Engineer: What surface of the target does the binder cover?

Analyst: The target is a DUF1320 domain-containing protein from the Bacteroidota/Chlorobiota group. The binder, a 63-residue minibinder with two helices, lies across several of its helices and adjoining loops, a mix of hydrophobic and charged surface. All structures and binding outcomes here are computed predictions, with nothing measured.

Engineer: The target sequence is: MYTNLNEILLEFSPEELARITGDPSGVTIDQNRVQYAIDNAKDVIDSFLRSRYPTPFDVVPSLVNFIARELAIANLYEYYNHNGFLPPTIAKRKSYAMYLLRQIQEGNLQLDNIGNFVRPTVVVNKMPENRLFNDDLLDSFVEL

The starting binder is: HASAAMSAEIRDALAKFERAQYYVLKEFEKHGGGDAHEIRRRAEDKLLDEFFEEIEAIFKKYQ

The predicted pose of the binder on its target:
Amino acid sequence: MYTNLNEILLEFSPEELARITGDPSGVTIDQNRVQYAIDNAKDVIDSFLRSRYPTPFDVVPSLVNFIARELAIANLYEYYNHNGFLPPTIAKRKSYAMYLLRQIQEGNLQLDNIGNFVRPTVVVNKMPENRLFNDDLLDSFVEL
Amino acid sequence: HASAAMSAEIRDALAKFERAQYYVLKEFEKHGGGDAHEIRRRAEDKLLDEFFEEIEAIFKKYQ
């Protein structure tokens, strides 16, 4: 399994996921529909990568987990949204996920150097260093 | 050789992005309220945009 519901929920609100999978009240997520979207994303990834890697992966590379999430989210919209509408932001994310997948297929990215996805069991209190959330910004919040 | 170095930078960028995702989730759990999911979604979109910009810069660095 390259991704799961909990990882989809990092990027998809539970209420919206419930609605897109068939509950207009936004309460109950149809997990079978989510799993179908995940399974199809896995099949696409395996199809692209089997020429260079022994698919399916027993230990999932971090980049494969990321690609699987983005493809599964795009699948949810394409399969279950009204008229299969794919929001422009999701379409852009899908295109980039497919670009990364092609770079792996062609050998331009080597999964051996990517490392394996480790699912967090404890939430990290410190924000990682990046342009949106850096150490200086985090230190400001801690003073409150 | 360039491929291996580029892959290592992609790995590091992805790890930073994944940690930021969990931090944003935790911060928005504290707030709750009617618009929390929309505010969180906008923050998530910004993190993804920054991640893609970093990835593009890494590819450009190596050609």

Each variant is made from the reference, the best design so far, and only an improvement replaces it. What does Q21M do to predicted affinity?

Analyst: Binder Gln21, in helix 1, hydrogen-bonds to target Glu11 and Arg69. The mutation reduces predicted affinity. The variant cannot be placed reliably, so its contacts are unknown, but methionine is ill-suited to replace those hydrogen bonds.

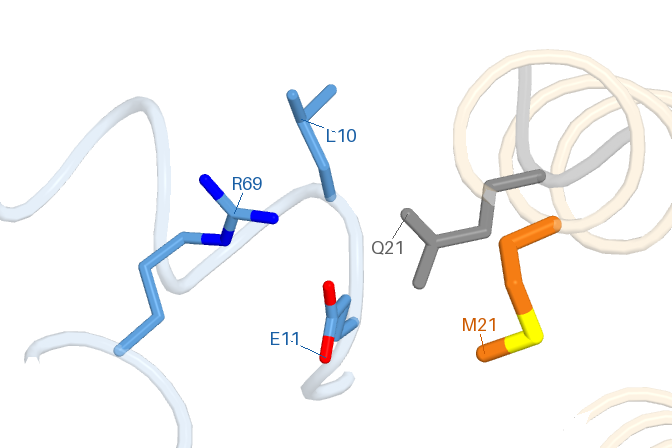
Q21M beside target Leu10, Glu11 and Arg69, with the old side chain gray, the new one orange and target residues blue. In every panel, a dashed line is a polar contact in that particular model; a bond that most other predictions lack is treated as absent in the text.

Engineer: True or false: the R19K variant and the reference are predicted to bind about equally?

Analyst: Binder Arg19 rests against target Pro128. True, about equally, so the reference stays. Lysine makes no lasting contact, which suggests that the proline contact contributes little.

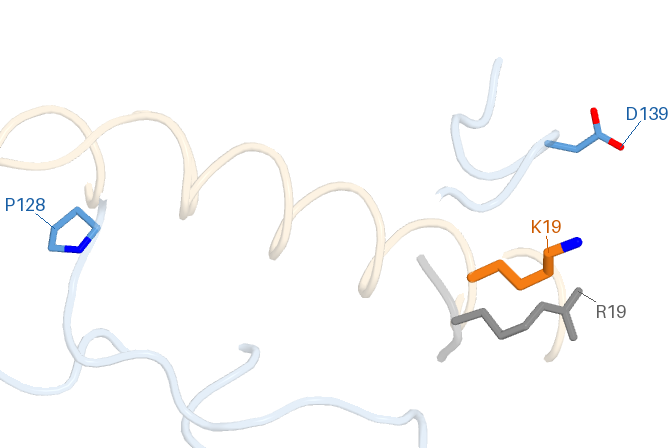
R19K near target Pro128 and Asp139.

Engineer: Is L14V deleterious to predicted binding?

Analyst: Binder Leu14, in helix 1, sits against target Ser62, Leu63 and Phe66. No, the mutation is predicted to be advantageous, and it enters the reference. Valine keeps the Phe66 contact while the binder shifts, bringing binder Ile10 onto target Leu63 and binder Arg11 into a salt bridge with target Asp112. Some contacts go, but the smaller side chain may let the helix seat better.

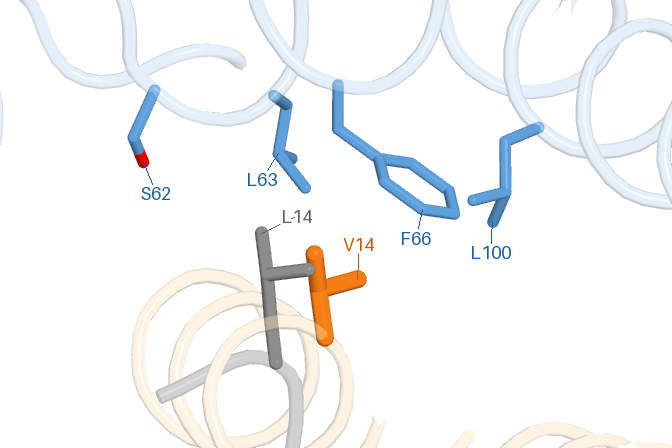
L14V with target Ser62, Leu63, Phe66 and Leu100.

Engineer: What do Y22E, I39E, L48Y and I58V together do to modelled affinity?

Analyst: Binder Tyr22 touches target Leu10, binder Ile39 touches target Phe141, and binder Leu48 meets target Thr89, Lys92, Arg93 and Tyr96. Binder Ile58 has no regular partner. Modelled affinity falls sharply. The binder moves, and its new tyrosine hydrogen-bonds to target Glu11, Glu70 and Arg93, but neither glutamate holds a contact. Lost hydrophobic packing is a plausible cause, though no single mutation can be blamed.

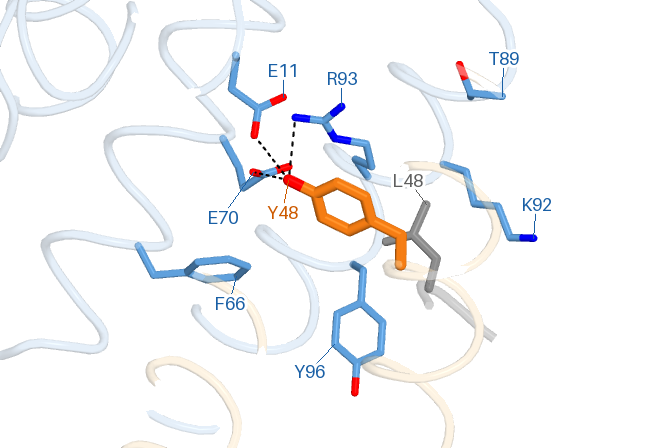
L48Y among target Glu11, Glu70, Lys92, Arg93 and Tyr96.

Engineer: Suppose I claim that H1S leaves predicted binding about the same. True or false?

Analyst: Binder His1, at the chain's tip, has no stable target contact. False; the variant is predicted to bind better and becomes the reference. Serine has no partner either. Binder Glu50 gains a hydrogen bond to the backbone of target Leu132, but nothing local explains the improvement.

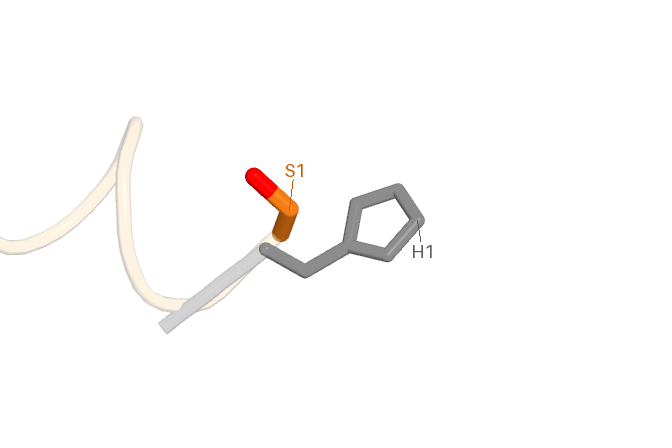
H1S, with no target residue close enough to draw.

Engineer: Is the combination V14E, D35N, E53D and I55L deleterious?

Analyst: Binder Val14 contacts target Leu63 and Phe66, and binder Glu53 pairs with target Arg131. Binder Asp35 grazes target Leu144, as binder Ile55 does target Tyr99 and Leu100. Yes, predicted binding suffers severely. No trustworthy arrangement emerges. A charge facing the hydrophobic patch is a likely problem, although V14E is not isolated here.

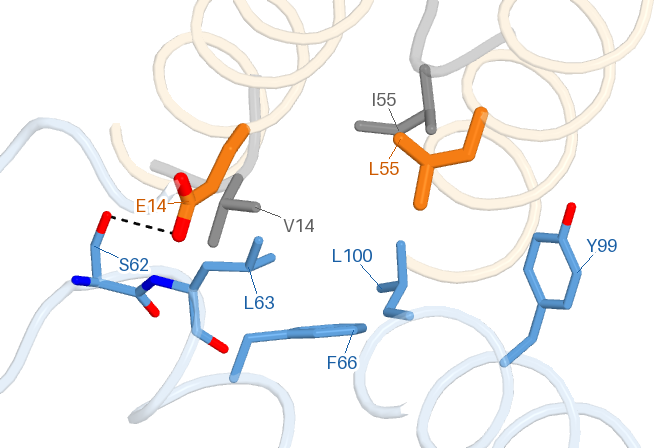
V14E and I55L with target Leu63, Phe66, Tyr99 and Leu100.

Engineer: How does R11L affect expected affinity?

Analyst: Binder Arg11 leans on target Leu63 and forms the salt bridge with target Asp112. Expected affinity drops greatly. Leucine reaches target Ser62, Leu63 and Ile114, but the binder shifts and loses contacts with target Phe133 and Phe141. The salt bridge may help hold the whole helix in register.

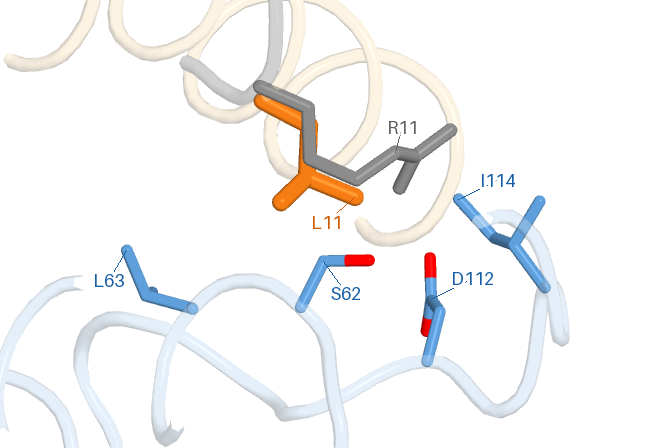
R11L with target Ser62, Leu63, Asp112 and Ile114.

Engineer: True or false: a variant with E18W, F28A, A43L and L48M roughly matches the reference?

Analyst: Binder Glu18 pairs with target Arg69 and touches target Phe66, while binder Leu48 lies on target Lys92, Arg93 and Tyr96. Binder Phe28 and Ala43 only skim the surface. False; predicted binding is far worse. Tryptophan meets target Leu10, Arg69 and Phe117 without a salt bridge, and methionine keeps only target Arg93. The binder moves, and its Ala20, Tyr23 and Val24 leave target Phe133. Any of these losses could contribute.

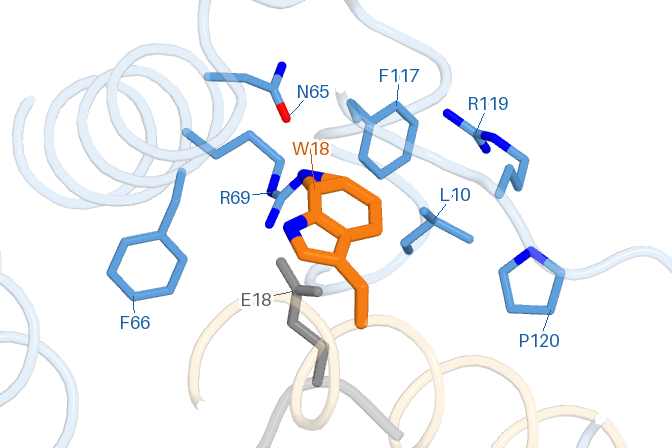
E18W with target Leu10, Phe66, Arg69 and Phe117.

Engineer: Are A36R, D45T, D49S and E53D harmful together?

Analyst: All lie in helix 2. Binder Ala36 touches target Leu144, binder Asp45 and Asp49 pair with target Lys92, and binder Glu53 pairs with target Arg131. Yes, predicted binding is much weaker. Of the new residues, only threonine even brushes the target, at its Thr89. The vanished salt bridges probably matter, though their separate shares are unknown.

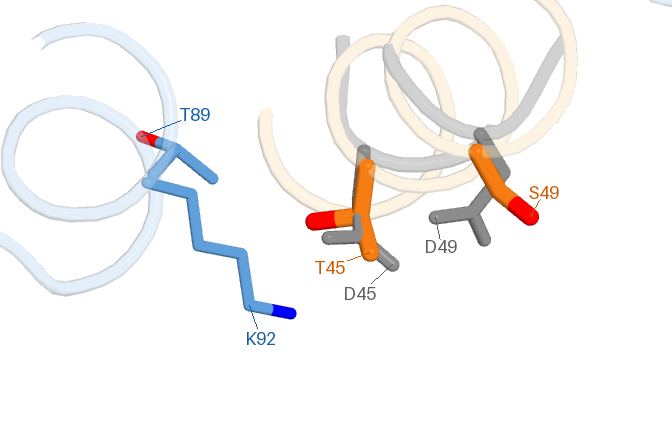
D45T and D49S near target Thr89 and Lys92.

Engineer: What does E29D do to computed affinity?

Analyst: Binder Glu29 just reaches target Ser13 and Pro14. The mutation reduces computed affinity. The shorter aspartate has no lasting contact, and binder Glu27 and His31 come off target Phe141. The cost may be indirect, since so faint a local contact explains little.

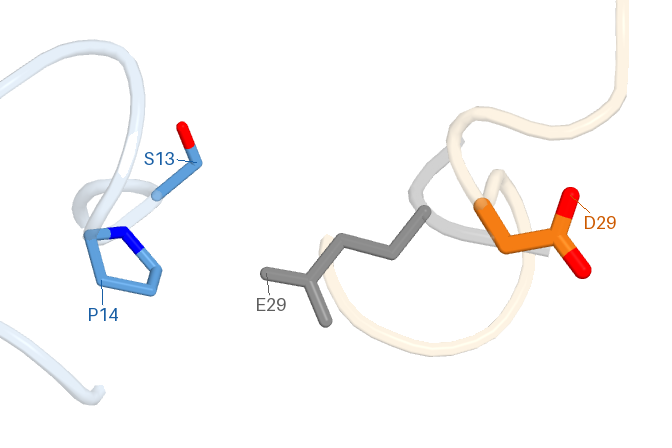
E29D near target Ser13 and Pro14.

Engineer: The F52Y variant and the reference are expected to bind about equally. True or false?

Analyst: Binder Phe52 lies against target Tyr96. False; the variant is expected to bind worse. Tyrosine keeps that contact and hydrogen-bonds to the backbone of target Lys92. However, binder Asp45 loses its salt bridge to that lysine and binder Leu48 leaves target Tyr96, so accommodating the hydroxyl may disturb its neighbors.

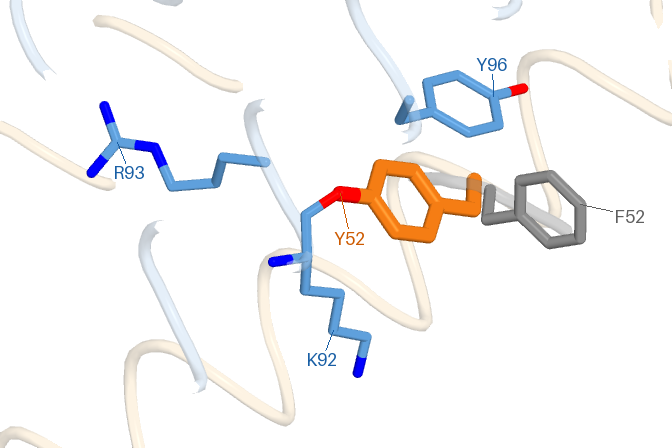
F52Y with target Lys92, Arg93 and Tyr96.

Engineer: Is the set L25R, F28Y, R41Q and F52L deleterious?

Analyst: Binder Leu25 covers target Glu11, Phe12 and Ser13, binder Phe52 meets target Tyr96, and binder Phe28 and Arg41 make only glancing contacts. Yes, it weakens predicted binding. The new arginine hydrogen-bonds to the backbone of target Leu10, and the new leucine touches target Lys92 and Tyr96. The binder shifts, pulling its Tyr23 off target Met127 and Phe133, which may outweigh those gains.

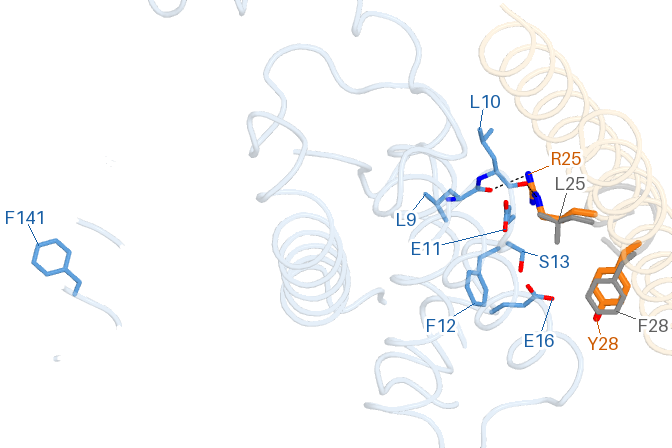
L25R and F28Y with target Leu10, Glu11, Phe12, Ser13 and Phe141.

Engineer: What do A2R, M6K, S7L and I55A do to predicted affinity?

Analyst: Binder Ser7 hydrogen-bonds to the backbone of target Gln110 and touches target Asp112. Binder Met6 grazes target Asn108, binder Ile55 grazes target Tyr99 and Leu100, and binder Ala2 has no partner. Together the mutations raise predicted affinity, and all enter the reference. Lysine hydrogen-bonds to the backbone of target Asn108 and rests on target Leu109, while leucine covers target Leu109, Leu111 and Asp112. The other two make no stable contact. Fuller packing on this loop is a likely reason, but the credit belongs to the group.

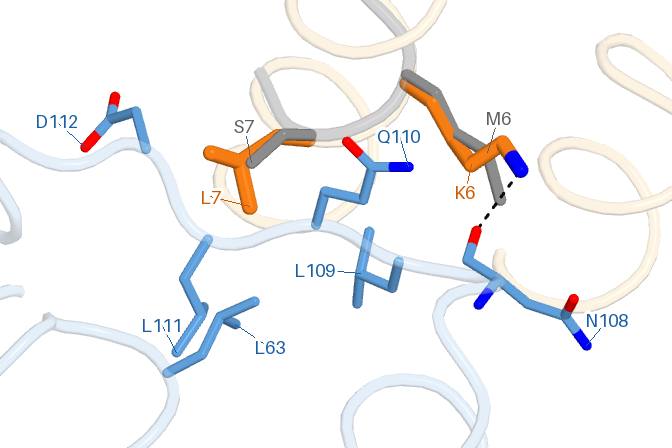
S7L and M6K along target Asn108, Leu109, Gln110, Leu111 and Asp112.

Engineer: True or false: L48Y alone leaves modelled binding about level?

Analyst: Binder Leu48 nestles against target Lys92, Arg93 and Tyr96. False; modelled binding is worse. Tyrosine keeps the latter two, but the binder shifts and its Arg11 and Val14 lose target Leu63. The ring may be too bulky for this site.

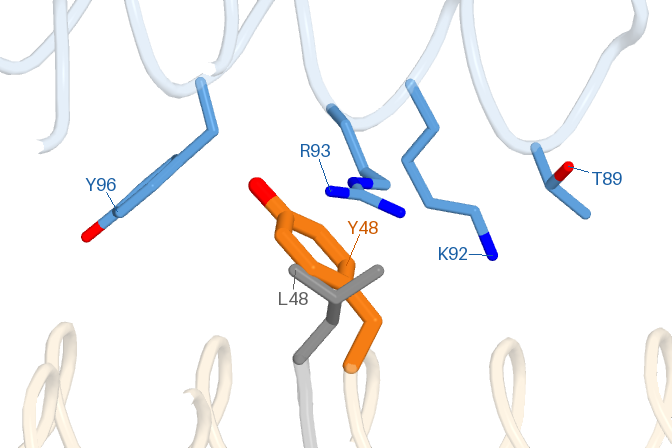
L48Y with target Thr89, Lys92, Arg93 and Tyr96.

Engineer: Is R11M deleterious?

Analyst: Binder Arg11 still contacts target Leu63 and pairs with target Asp112. Yes, predicted binding declines. Methionine lies against target Ser62 and Leu63 but, like leucine, cannot form the salt bridge. Both results suggest that the charge matters.

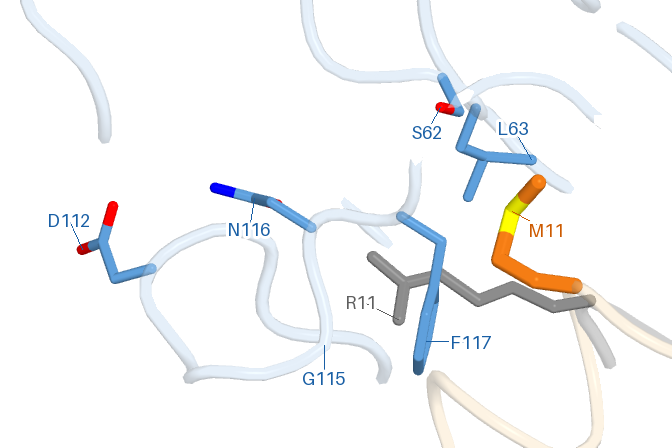
R11M with target Ser62, Leu63 and Asp112.

Engineer: What does E18D do to expected affinity?

Analyst: Binder Glu18 contacts target Glu11, Phe66 and Pro120 and pairs with target Arg69. The mutation lowers expected affinity. Aspartate retains the salt bridge and the phenylalanine contact, but loses the proline and sits near the like charge of target Glu11. Glutamate's extra carbon probably gives a better fit.

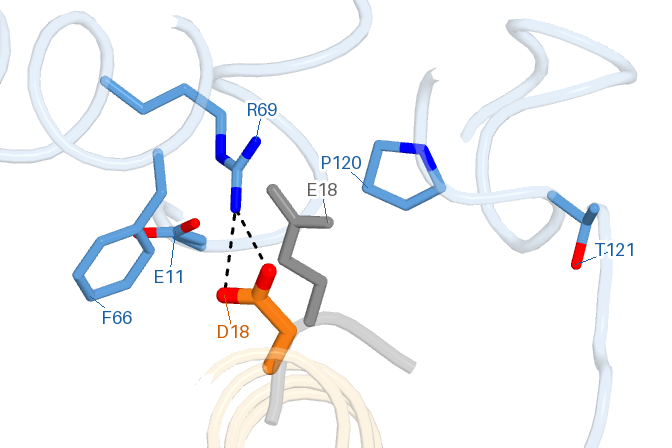
E18D with target Glu11, Phe66, Arg69 and Pro120.

Engineer: The H37D variant is predicted to bind about as well as the reference. True or false?

Analyst: Binder His37 has no persistent target contact in this reference. True, about as well, and the mutation is not kept. Aspartate has no partner either, which probably explains the tolerance.

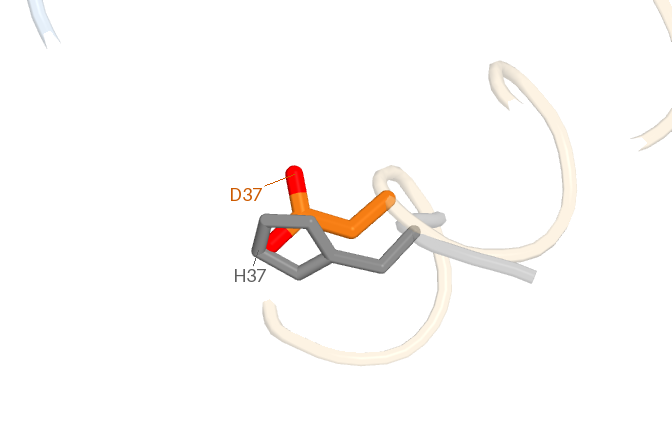
H37D, with no target residue near enough to show.

Engineer: Are R11M, D35E, L47V and E53Q deleterious together?

Analyst: Binder Arg11 and Glu53 pair with target Asp112 and Arg131, respectively, while binder Asp35 and Leu47 touch target Leu144 and Leu132. Yes, predicted binding is worse. Methionine again meets target Ser62 and Leu63, and the other three lose their contacts. R11M is unfavorable alone, so the cost of the rest is unclear.

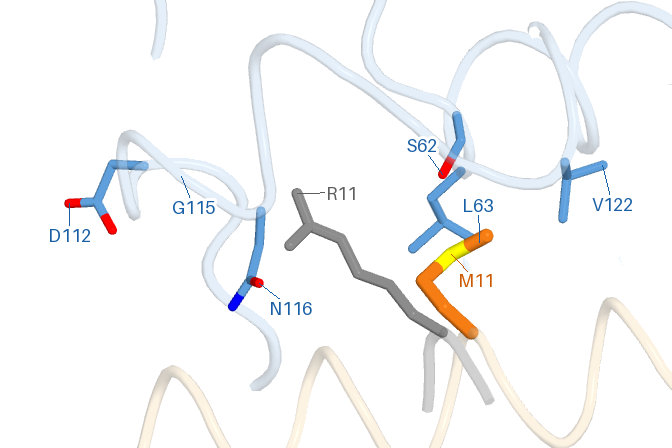
R11M near target Ser62, Leu63, Asp112 and Val122.

Engineer: Which design is best overall?

Analyst: The one carrying H1S, A2R, M6K, S7L, L14V and I55A. It is predicted to bind far better than the start, with a confidently modelled interface.

Its sequence is: SRSAAKLAEIRDAVAKFERAQYYVLKEFEKHGGGDAHEIRRRAEDKLLDEFFEEAEAIFKKYQ

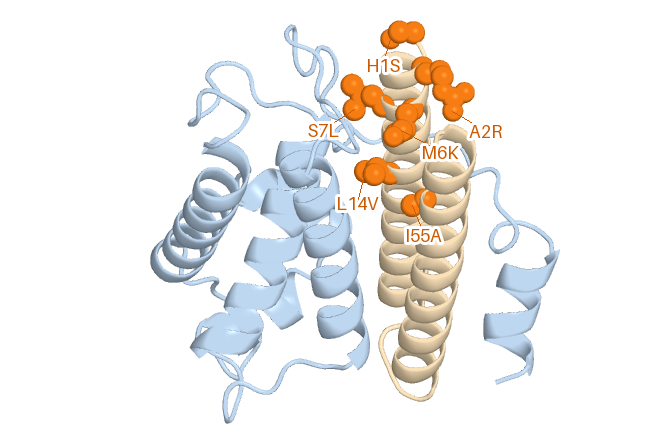
The final complex, with the target pale blue, the binder pale orange and side chains that differ from the start as orange spheres.

Engineer: What does this target want from a binder?

Analyst: On binder helix 1, the predictions favor a compact hydrophobic residue at position 14, facing target Leu63 and Phe66. They favor arginine at 11 for target Asp112, glutamate at 18 for target Arg69, and glutamine over methionine at 21. Lysine at 6 and leucine at 7 suit the loop around target Leu109, though that evidence comes from a combined variant.

On binder helix 2, they favor leucine at 48 and phenylalanine at 52 against target Tyr96. Less directly, they support acidic residues at 45, 49 and 53 opposite target Lys92 and Arg131, and continued packing on target Phe133 and Phe141.

They disfavor trading salt bridges for hydrophobic contact, shortening binder Glu18, putting tyrosine at 48 or 52, and probably placing a charge at 14. A new hydrogen bond offers little predicted benefit when the surrounding contacts are lost.